A mostly helical surface that mixes oily side chains with arginines and acids poses a double problem: a binder must cover the nonpolar patches without stranding the charges beside them. The target here is a DUF3263 domain-containing protein from Rhodococcus, possibly one domain of it, and the binder is an antibody Fv.

Target: MMKRHDKELADFALRWLPFGGPTEEDILVNFGITKEQFHFRIRRMVDVYPESELGRALLRRLQAKAAVEANARFEQVQ

Starting design: VH: EVQLVESGGGLVKPGGSLKLSCTASGFTFSNDEVSWVRQTPEKRLEWVAFIFGYSSSKYYPDTVKGRFTISRDNAENTLYLQMSSLKSEDTAIYYCARSDRGYFNYWGLGTTLTVSS VL: DIQMTQSPSSLSASLGGRVTITCKASQDVDYFLAWYQHKPGKGPRLLIHYGKKLQPGIPSRFSGSGSGRDYSFSISNLEPEDVATYYCLQVWNSFSFGAGTKLELK

This is the structural model for those sequences.
Amino acid sequence: MMKRHDKELADFALRWLPFGGPTEEDILVNFGITKEQFHFRIRRMVDVYPESELGRALLRRLQAKAAVEANARFEQVQ
Amino acid sequence: EVQLVESGGGLVKPGGSLKLSCTASGFTFSNDEVSWVRQTPEKRLEWVAFIFGYSSSKYYPDTVKGRFTISRDNAENTLYLQMSSLKSEDTAIYYCARSDRGYFNYWGLGTTLTVSS
Amino acid sequence: DIQMTQSPSSLSASLGGRVTITCKASQDVDYFLAWYQHKPGKGPRLLIHYGKKLQPGIPSRFSGSGSGRDYSFSISNLEPEDVATYYCLQVWNSFSFGAGTKLELK
């Protein structure tokens, strides 16, 4: 069973799902942490709750968005 | 209990501007994500703007970016869509919609914008 | 970015029958797909989210299935109130709707 604090973090991330995750500013305002710390907590949540489909989906989305943005940025430069 | 009522649609010439409004009841805009979604004459649905409830973050597809601005007035519990440099392709029924984790779970009845010479 | 190919564009079926509509995404959308019903003069109505989860108040004769890029939506025991246009929506990356399927009764 996911703890309430972890569920709040996951629910916050889901609001941003279509846009690849919350901005650094919004993470700081809502949780007082960096974007890197936020992503680290999502990864740890997957480790602690390996059966959580929500945690795995969030991690895949964050990783997929990073890959798409890197590819799009490369294409714009070329 | 949740109600969304759009207004401000009309007939506008190409290059013109128009501001749509959406008044909500049964929930507080300041806590929820809301969007504008339009239906074209060809019956296609297109998302056109998204605003977060407790942040100023706003998102638009490339088709309207730079021409449309979503905004909210929490004191009036009202969502706006300011549209400028309007094109015939912007002719549509415009819906406001409440989002729940990305899904549009409540919609208004829509307001019609026609862009024609 | 993500294109949704919805099939068929229209269909006609008998009362009490069953219909199936499909959507294929150009990329894996990991169940972040919804199905909507739209009737003229009203706003769209969310029927199913997360590929298969029925919204509260929606009859169980509506169902969704699929995974990855390939999703299906079915209506069993068709009723007159089901005459509408149906749309899929992906919410994995931005928002993309299928082109719609117009359902008519014979």
């Amino acid at each position: 069973m996911m703890k309430r604090h972890d569920k709040e973090l996951a629910d916050f991330a889901l609001r941003w799902l279509p846009f690849g995750g919350p901005t650094e500013e919004d993470i700081l305002v809502n949780f007082g942490i960096t974007k890197e710390q936020f992503h680290f907590r999502i990864r740890r949540m997957v480790d602690v709750y390996p059966e959580s489909e929500l945690g795995r989906a969030l991690l895949r989305r964050l990783q997929a968005k990073a890959a798409v943005e890197a590819n799009a940025r490369f294409e714009q430069v070329q | 209990e949740v109600q969304l009522v759009e207004s401000g649609g009309g007939l506008v010439k190409p290059g013109g501007s128009l501001k749509l409004s959406c008044t909500a009841s049964g929930f507080t805009f300041s806590n929820d994500e809301v969007s504008w979604v339009r239906q074209t004459p060809e019956k296609r649905l297109e998302w056109v703007a998204f605003i977060f409830g407790y942040s100023s973050s706003k998102y638009y597809p490339d088709t309207v970016k730079g021409r449309f601005t979503i905004s909210r007035d929490n004191a009036e519990n009202t969502l706006y869509l300011q549209m400028s440099s309007l094109k015939s392709e912007d002719t549509a029924i415009y819906y406001c919609a409440r989002s729940d984790r990305g899904y549009f779970n409540y919609w208004g009845l829509g307001t019609t914008l026609t862009v024609s010479s | 970015d993500i294109q949704m190919t919805q099939s068929p564009s229209s269909l006609s079926a008998s009362l009490g029958g069953r219909v199936t509509i499909t959507c294929k995404a150009s990329q894996d959308v990991d169940y972040f797909l919804a199905w909507y019903q739209h009737k003229p003069g009203k706003g769209p109505r969310l029927l199913i989210h997360y590929g298969k989860k029925l919204q509260p108040g929606i009859p169980s004769r509506f169902s969704g299935s699929g995974s990855g890029r390939d999703y299906s939506f079915s209506i069993s025991n068709l009723e007159p109130e089901d005459v509408a246009t149906y749309y899929c929506l992906q919410v994995w990356n931005s928002f993309s709707f299928g082109a719609g399927t117009k359902l008519e009764l014979k």

All structures and changes in binding described here come from computation, not experiment. Binder residues are marked heavy or light and numbered sequentially along each chain; unmarked residues are the target's. Each step modifies the current lead, initially the starting design.

Step 1. Do heavy S55I and light N93Y improve binding?

Result: No, a large regression is predicted. Heavy Ser55 in CDR-H2 only grazes Trp16 and Asp26, while light Asn93 in CDR-L3 hydrogen-bonds to Arg61. The variant cannot be placed reliably, so crowding by either larger side chain is only a guess.

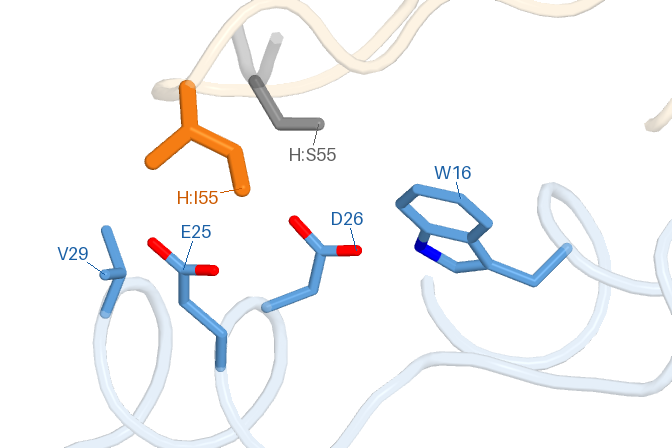
Heavy S55I near Trp16 and Asp26, with the old side chain gray, the new one orange and target residues blue. The close-ups each come from a single predicted structure, whose polar contacts are dashed; the text goes by what most predictions agree on, which may be fewer bonds.

Step 2. Would you expect heavy E33Q and light F32W to loosen the hold?

Result: No, the modelled hold is about the same. Neutral heavy Gln33 still touches Arg15 but loses the salt bridge. Light Trp32 covers Leu14, Leu17 and Ala57 as phenylalanine does. A new salt bridge from light Lys53 to Glu53 may compensate.

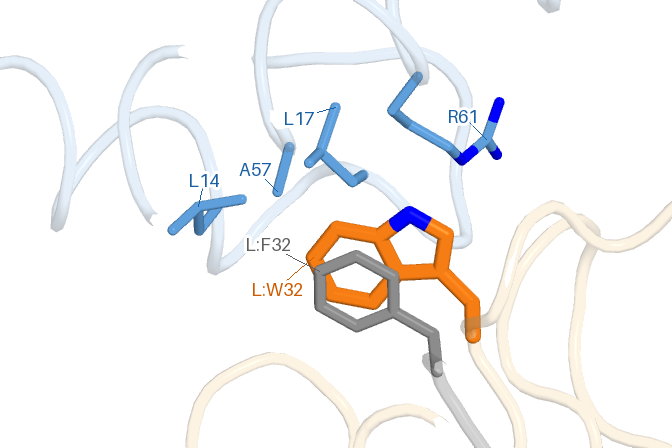
Light F32W beside Leu14, Leu17 and Ala57.

Step 3. With light W92S and N93Q, does binding match, exceed or fall short of the current lead's?

Result: It is predicted to roughly match. Light Ser92 gives up tryptophan's packing against Arg60 and Arg61, but keeps the backbone hydrogen bond to Arg61 and adds another. Light Gln93 loses asparagine's bond, while heavy Arg101 gains a salt bridge to Asp11. The large ring appears dispensable.

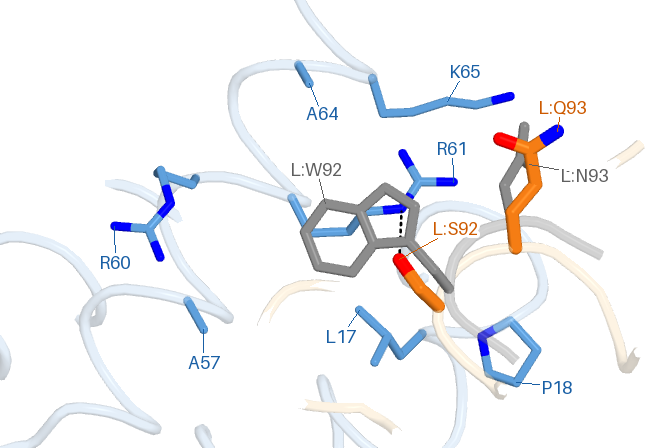
Light W92S and N93Q near Arg60 and Arg61.

Step 4. Does light D30I gain or lose affinity?

Result: Neither; computed affinity is about conserved. This CDR-L1 substitution trades a salt bridge with Arg60 for contact with Ala57, and light Trp92 reaches Leu17. Nonpolar contact plausibly offsets the lost charge pair.

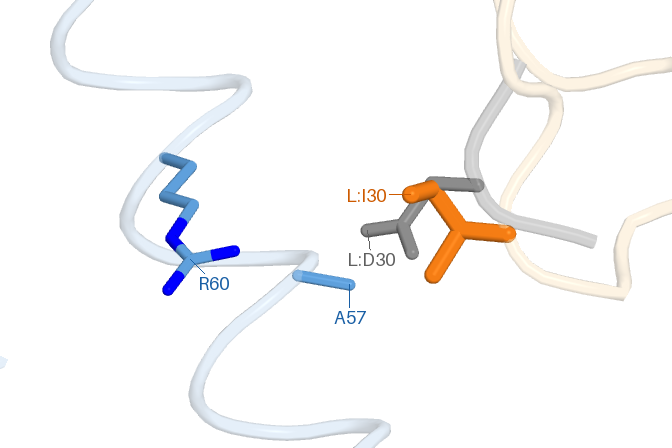
Light D30I beside Ala57 and Arg60.

Step 5. Would heavy F50M and F52W make the binder hold more firmly?

Result: No, far less firmly, by prediction. Both original phenylalanines rest against Phe19, and heavy Phe52 also meets Arg15 and Trp16. No dependable complex emerges. This aromatic cluster may need a precise fit, though neither substitution can be blamed alone.

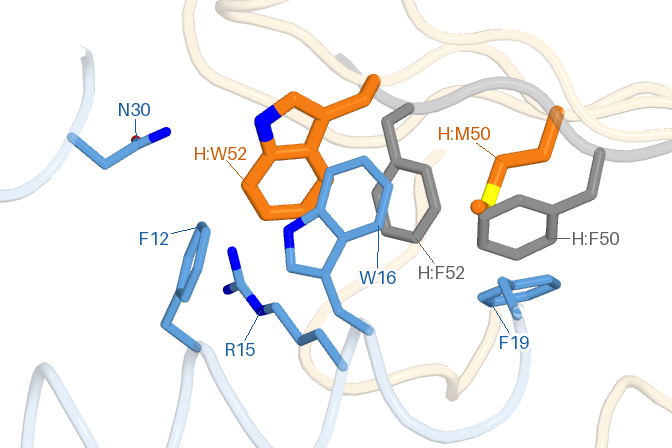
Heavy F50M and F52W near Arg15, Trp16 and Phe19.

Step 6. Are heavy S55L and Y59S an improvement?

Result: No, predicted binding is far worse, and the binding geometry is uncertain. Leucine adds greasy bulk near Asp26, while serine removes the heavy Tyr59 ring from Phe19. Either could be responsible.

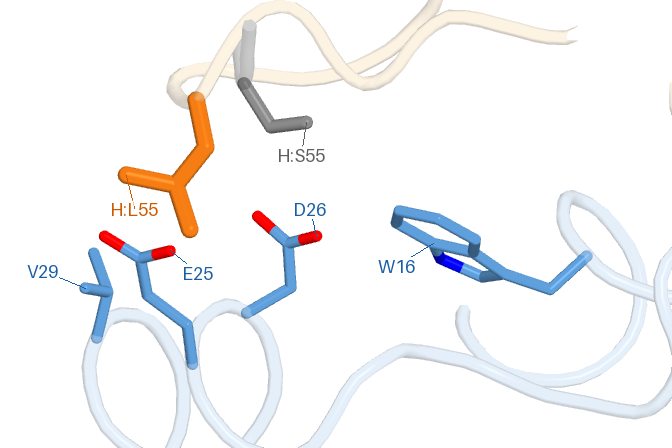
Heavy S55L, laid onto the earlier design's pose, near Trp16 and Asp26.

Step 7. Should heavy S57G loosen the hold?

Result: No, the expected hold hardly changes. Heavy Ser57 touches Trp16, whereas glycine makes no lasting contact, suggesting that the serine contributes little.

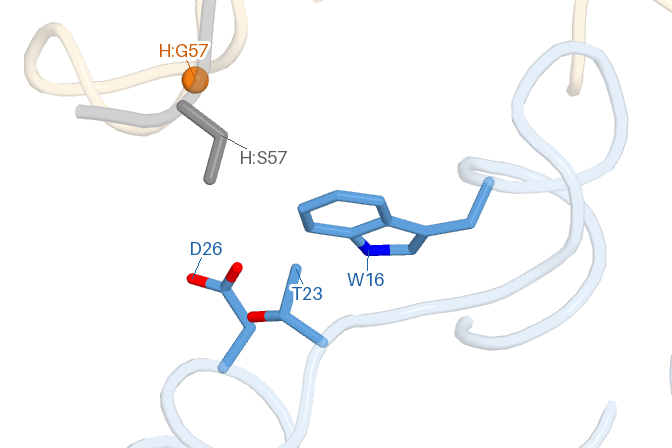
Heavy S57G near Trp16, Thr23 and Asp26.

Step 8. Do heavy Y54E and light F32W retain, exceed or fall short of the current lead's binding?

Result: They roughly retain it in the model. Heavy Tyr54 lies against Arg15, but glutamate finds no steady partner despite its complementary charge. Light Trp32 keeps phenylalanine's contacts, light Lys53 again pairs with Glu53, and light Trp92 reaches Leu17, possibly masking a loss.

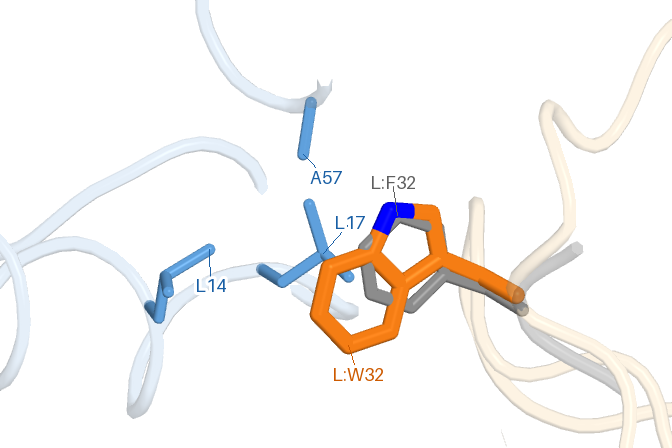
Light F32W against Leu14, Leu17 and Ala57.

Step 9. Is affinity gained or lost with heavy Y59M?

Result: It is predicted to be lost, with no trustworthy placement of the variant. This lone substitution removes a ring from Phe19. Methionine is hydrophobic but flexible, so greasiness alone seems insufficient here.

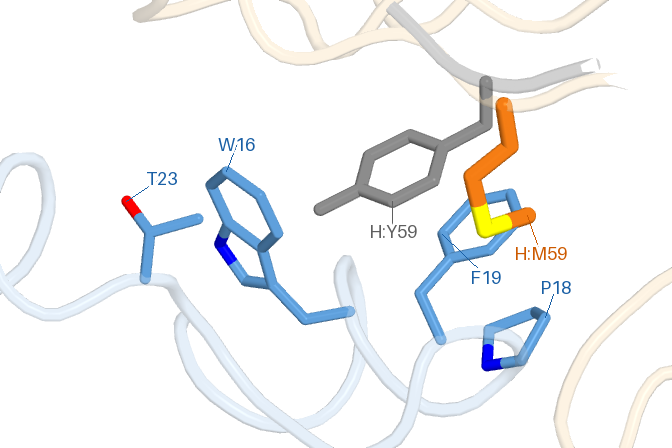
Heavy Y59M, laid onto the earlier design's pose, near Trp16 and Phe19.

Step 10. Given heavy Y54A and Y59G, would the grip be firmer?

Result: No, the computed grip is weaker, and the arrangement is unresolved. The rings against Arg15 and Phe19 both disappear. Steps 8 and 9 point toward heavy position 59 as the likelier cause, without proving it.

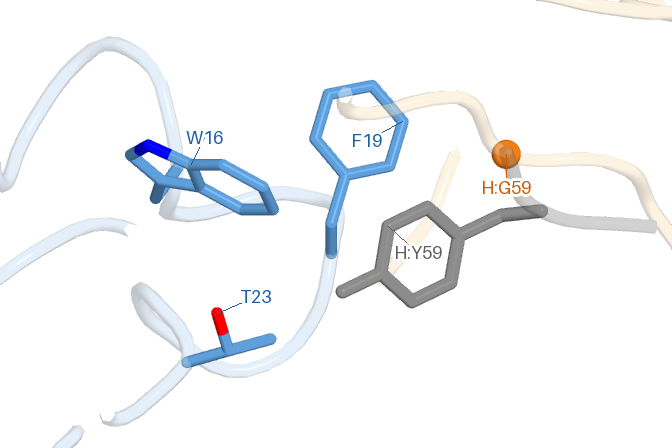
Heavy Y59G near Trp16 and Phe19.

Step 11. Do heavy F52L and light W92E improve binding?

Result: No, a large regression is predicted, without a credible complex. Leucine removes the ring that meets Arg15, Trp16 and Phe19, and glutamate replaces the one against Arg60 and Arg61. Since light position 92 tolerates serine in step 3, suspicion falls on the heavy substitution, though glutamate is not cleared.

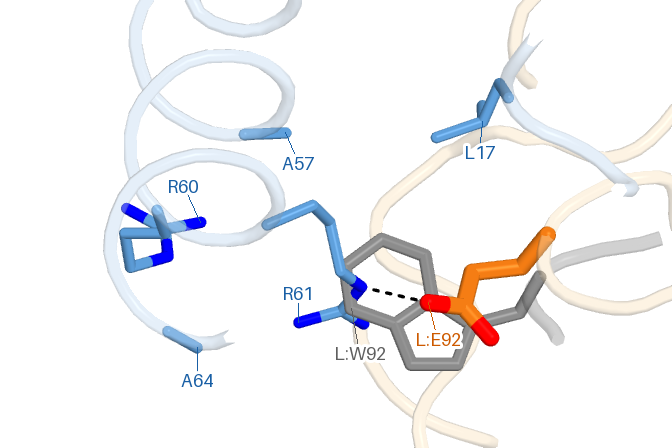
Light W92E near Arg60 and Arg61.

Step 12. Would you expect heavy Y59H to loosen the hold?

Result: No, it tightens the modelled hold and becomes the current lead. Histidine keeps the contact with Phe19, while heavy Tyr54 now lies against Asp26 and hydrogen-bonds to it and to Trp16. A flat ring, absent from serine, methionine and glycine, seems to be what matters, and a smaller one may let CDR-H2 settle better.

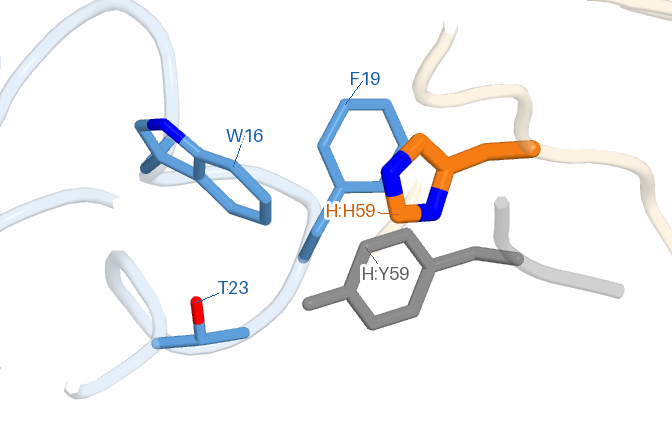
Heavy Y59H beside Trp16 and Phe19.

Step 13. Does light F95M match, exceed or fall short of the current lead?

Result: Predicted binding roughly matches, and the substitution is not kept. Methionine covers Pro18 and Phe19 as phenylalanine does, although heavy Tyr54 loses its bond to Asp26. On this side of Phe19, nonpolar bulk apparently suffices.

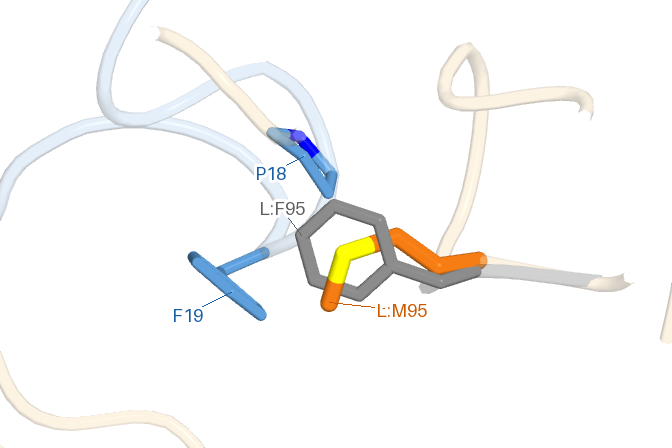
Light F95M beside Pro18 and Phe19.

Step 14. Does light K52Y gain or lose affinity?

Result: Neither, by prediction, so lysine stays. Its salt bridge from CDR-L2 to Glu53 becomes a tyrosine hydrogen bond, and heavy Tyr54 again loses its bond to Asp26. A neutral donor seems adequate for this acid.

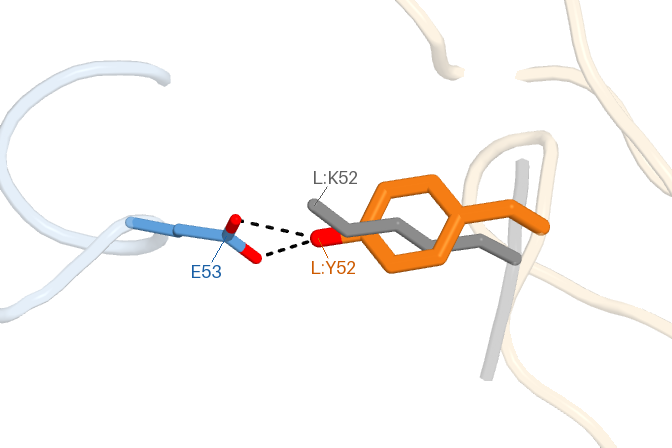
Light K52Y beside Glu53.

Step 15. Would heavy E33D and G102N give a firmer grip?

Result: Yes, a firmer grip is predicted, and both enter the current lead. In CDR-H1, the shorter heavy Asp33 keeps the salt bridge to Arg15 but sheds glutamate's packing. In CDR-H3, heavy Gly102 merely brushes Leu14, whereas asparagine hydrogen-bonds to its backbone and rests against Pro18. Heavy Arg101 also gains contact with Arg15. The added contacts plausibly explain the gain, but neither substitution is tested alone.

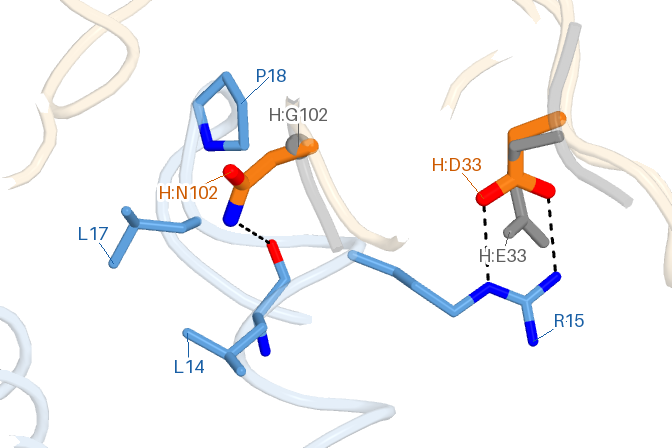
Heavy E33D and G102N near Leu14, Arg15 and Pro18.

Step 16. Are heavy S57R and light W92Y an improvement?

Result: Yes, computed binding improves, and both are kept. Where heavy Ser57 now only skims Trp16, arginine lies along Trp16 and Asp26, hydrogen-bonds to Thr23 and forms salt bridges with Glu25 and Asp26. Light Tyr92 keeps tryptophan's packing and backbone bond with Arg61 but leaves Arg60. Light Lys53 pairs with Glu53, and heavy Tyr54 leaves Arg15. A long cation reaching an acidic patch is the likeliest explanation, though the substitutions are not separated.

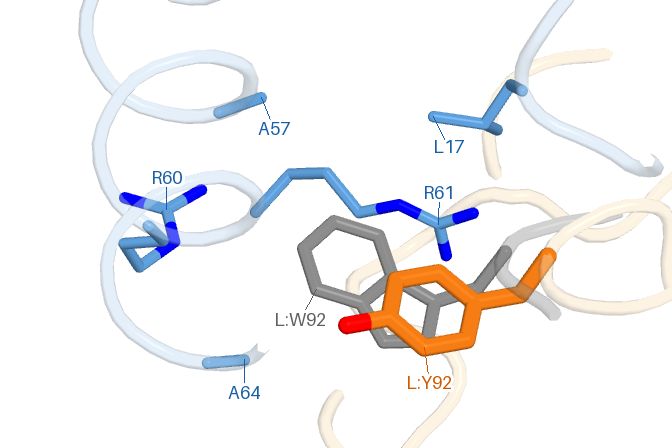
Light W92Y near Arg60 and Arg61.

The best design overall carries heavy E33D, S57R, Y59H and G102N with light W92Y. It is predicted to bind far better than the start, through a confidently modelled interface.

Final design: VH: EVQLVESGGGLVKPGGSLKLSCTASGFTFSNDDVSWVRQTPEKRLEWVAFIFGYSSRKHYPDTVKGRFTISRDNAENTLYLQMSSLKSEDTAIYYCARSDRNYFNYWGLGTTLTVSS VL: DIQMTQSPSSLSASLGGRVTITCKASQDVDYFLAWYQHKPGKGPRLLIHYGKKLQPGIPSRFSGSGSGRDYSFSISNLEPEDVATYYCLQVYNSFSFGAGTKLELK

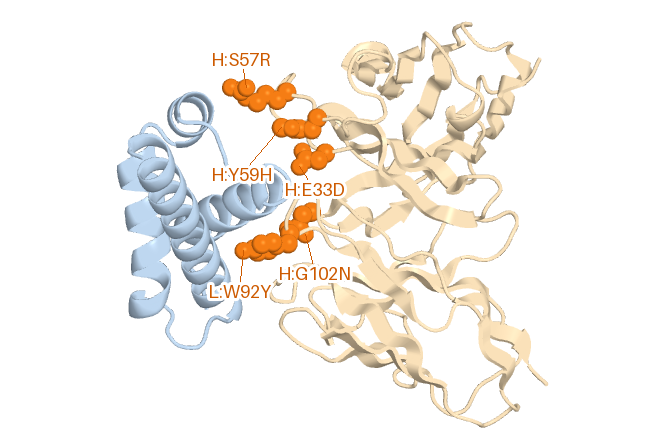
The whole final complex, with the target pale blue, the binder pale orange and side chains that differ from the start as orange spheres.

The predictions favor a largely aromatic enclosure for Trp16, Pro18 and Phe19, built from heavy Trp47, Phe50, Phe52 and His59 and a nonpolar side chain at light 95. Light 32 suits an aromatic over Leu14, Leu17 and Ala57. Around this core they favor matched polar partners: an acid at heavy 33 for Arg15, asparagine at heavy 102 for the Leu14 backbone, and arginine at heavy 57 for Glu25 and Asp26, with heavy Tyr54 bonding nearby. Light 92 and 94 anchor Arg61 and Pro18 through their backbones, while light 30 and 52 accept different chemistry.

The clearest thing to avoid is removing the ring at heavy 59. Replacing heavy Phe50 or Phe52, or putting branched, greasy side chains at heavy 55, also looks risky, although that evidence comes only from paired substitutions.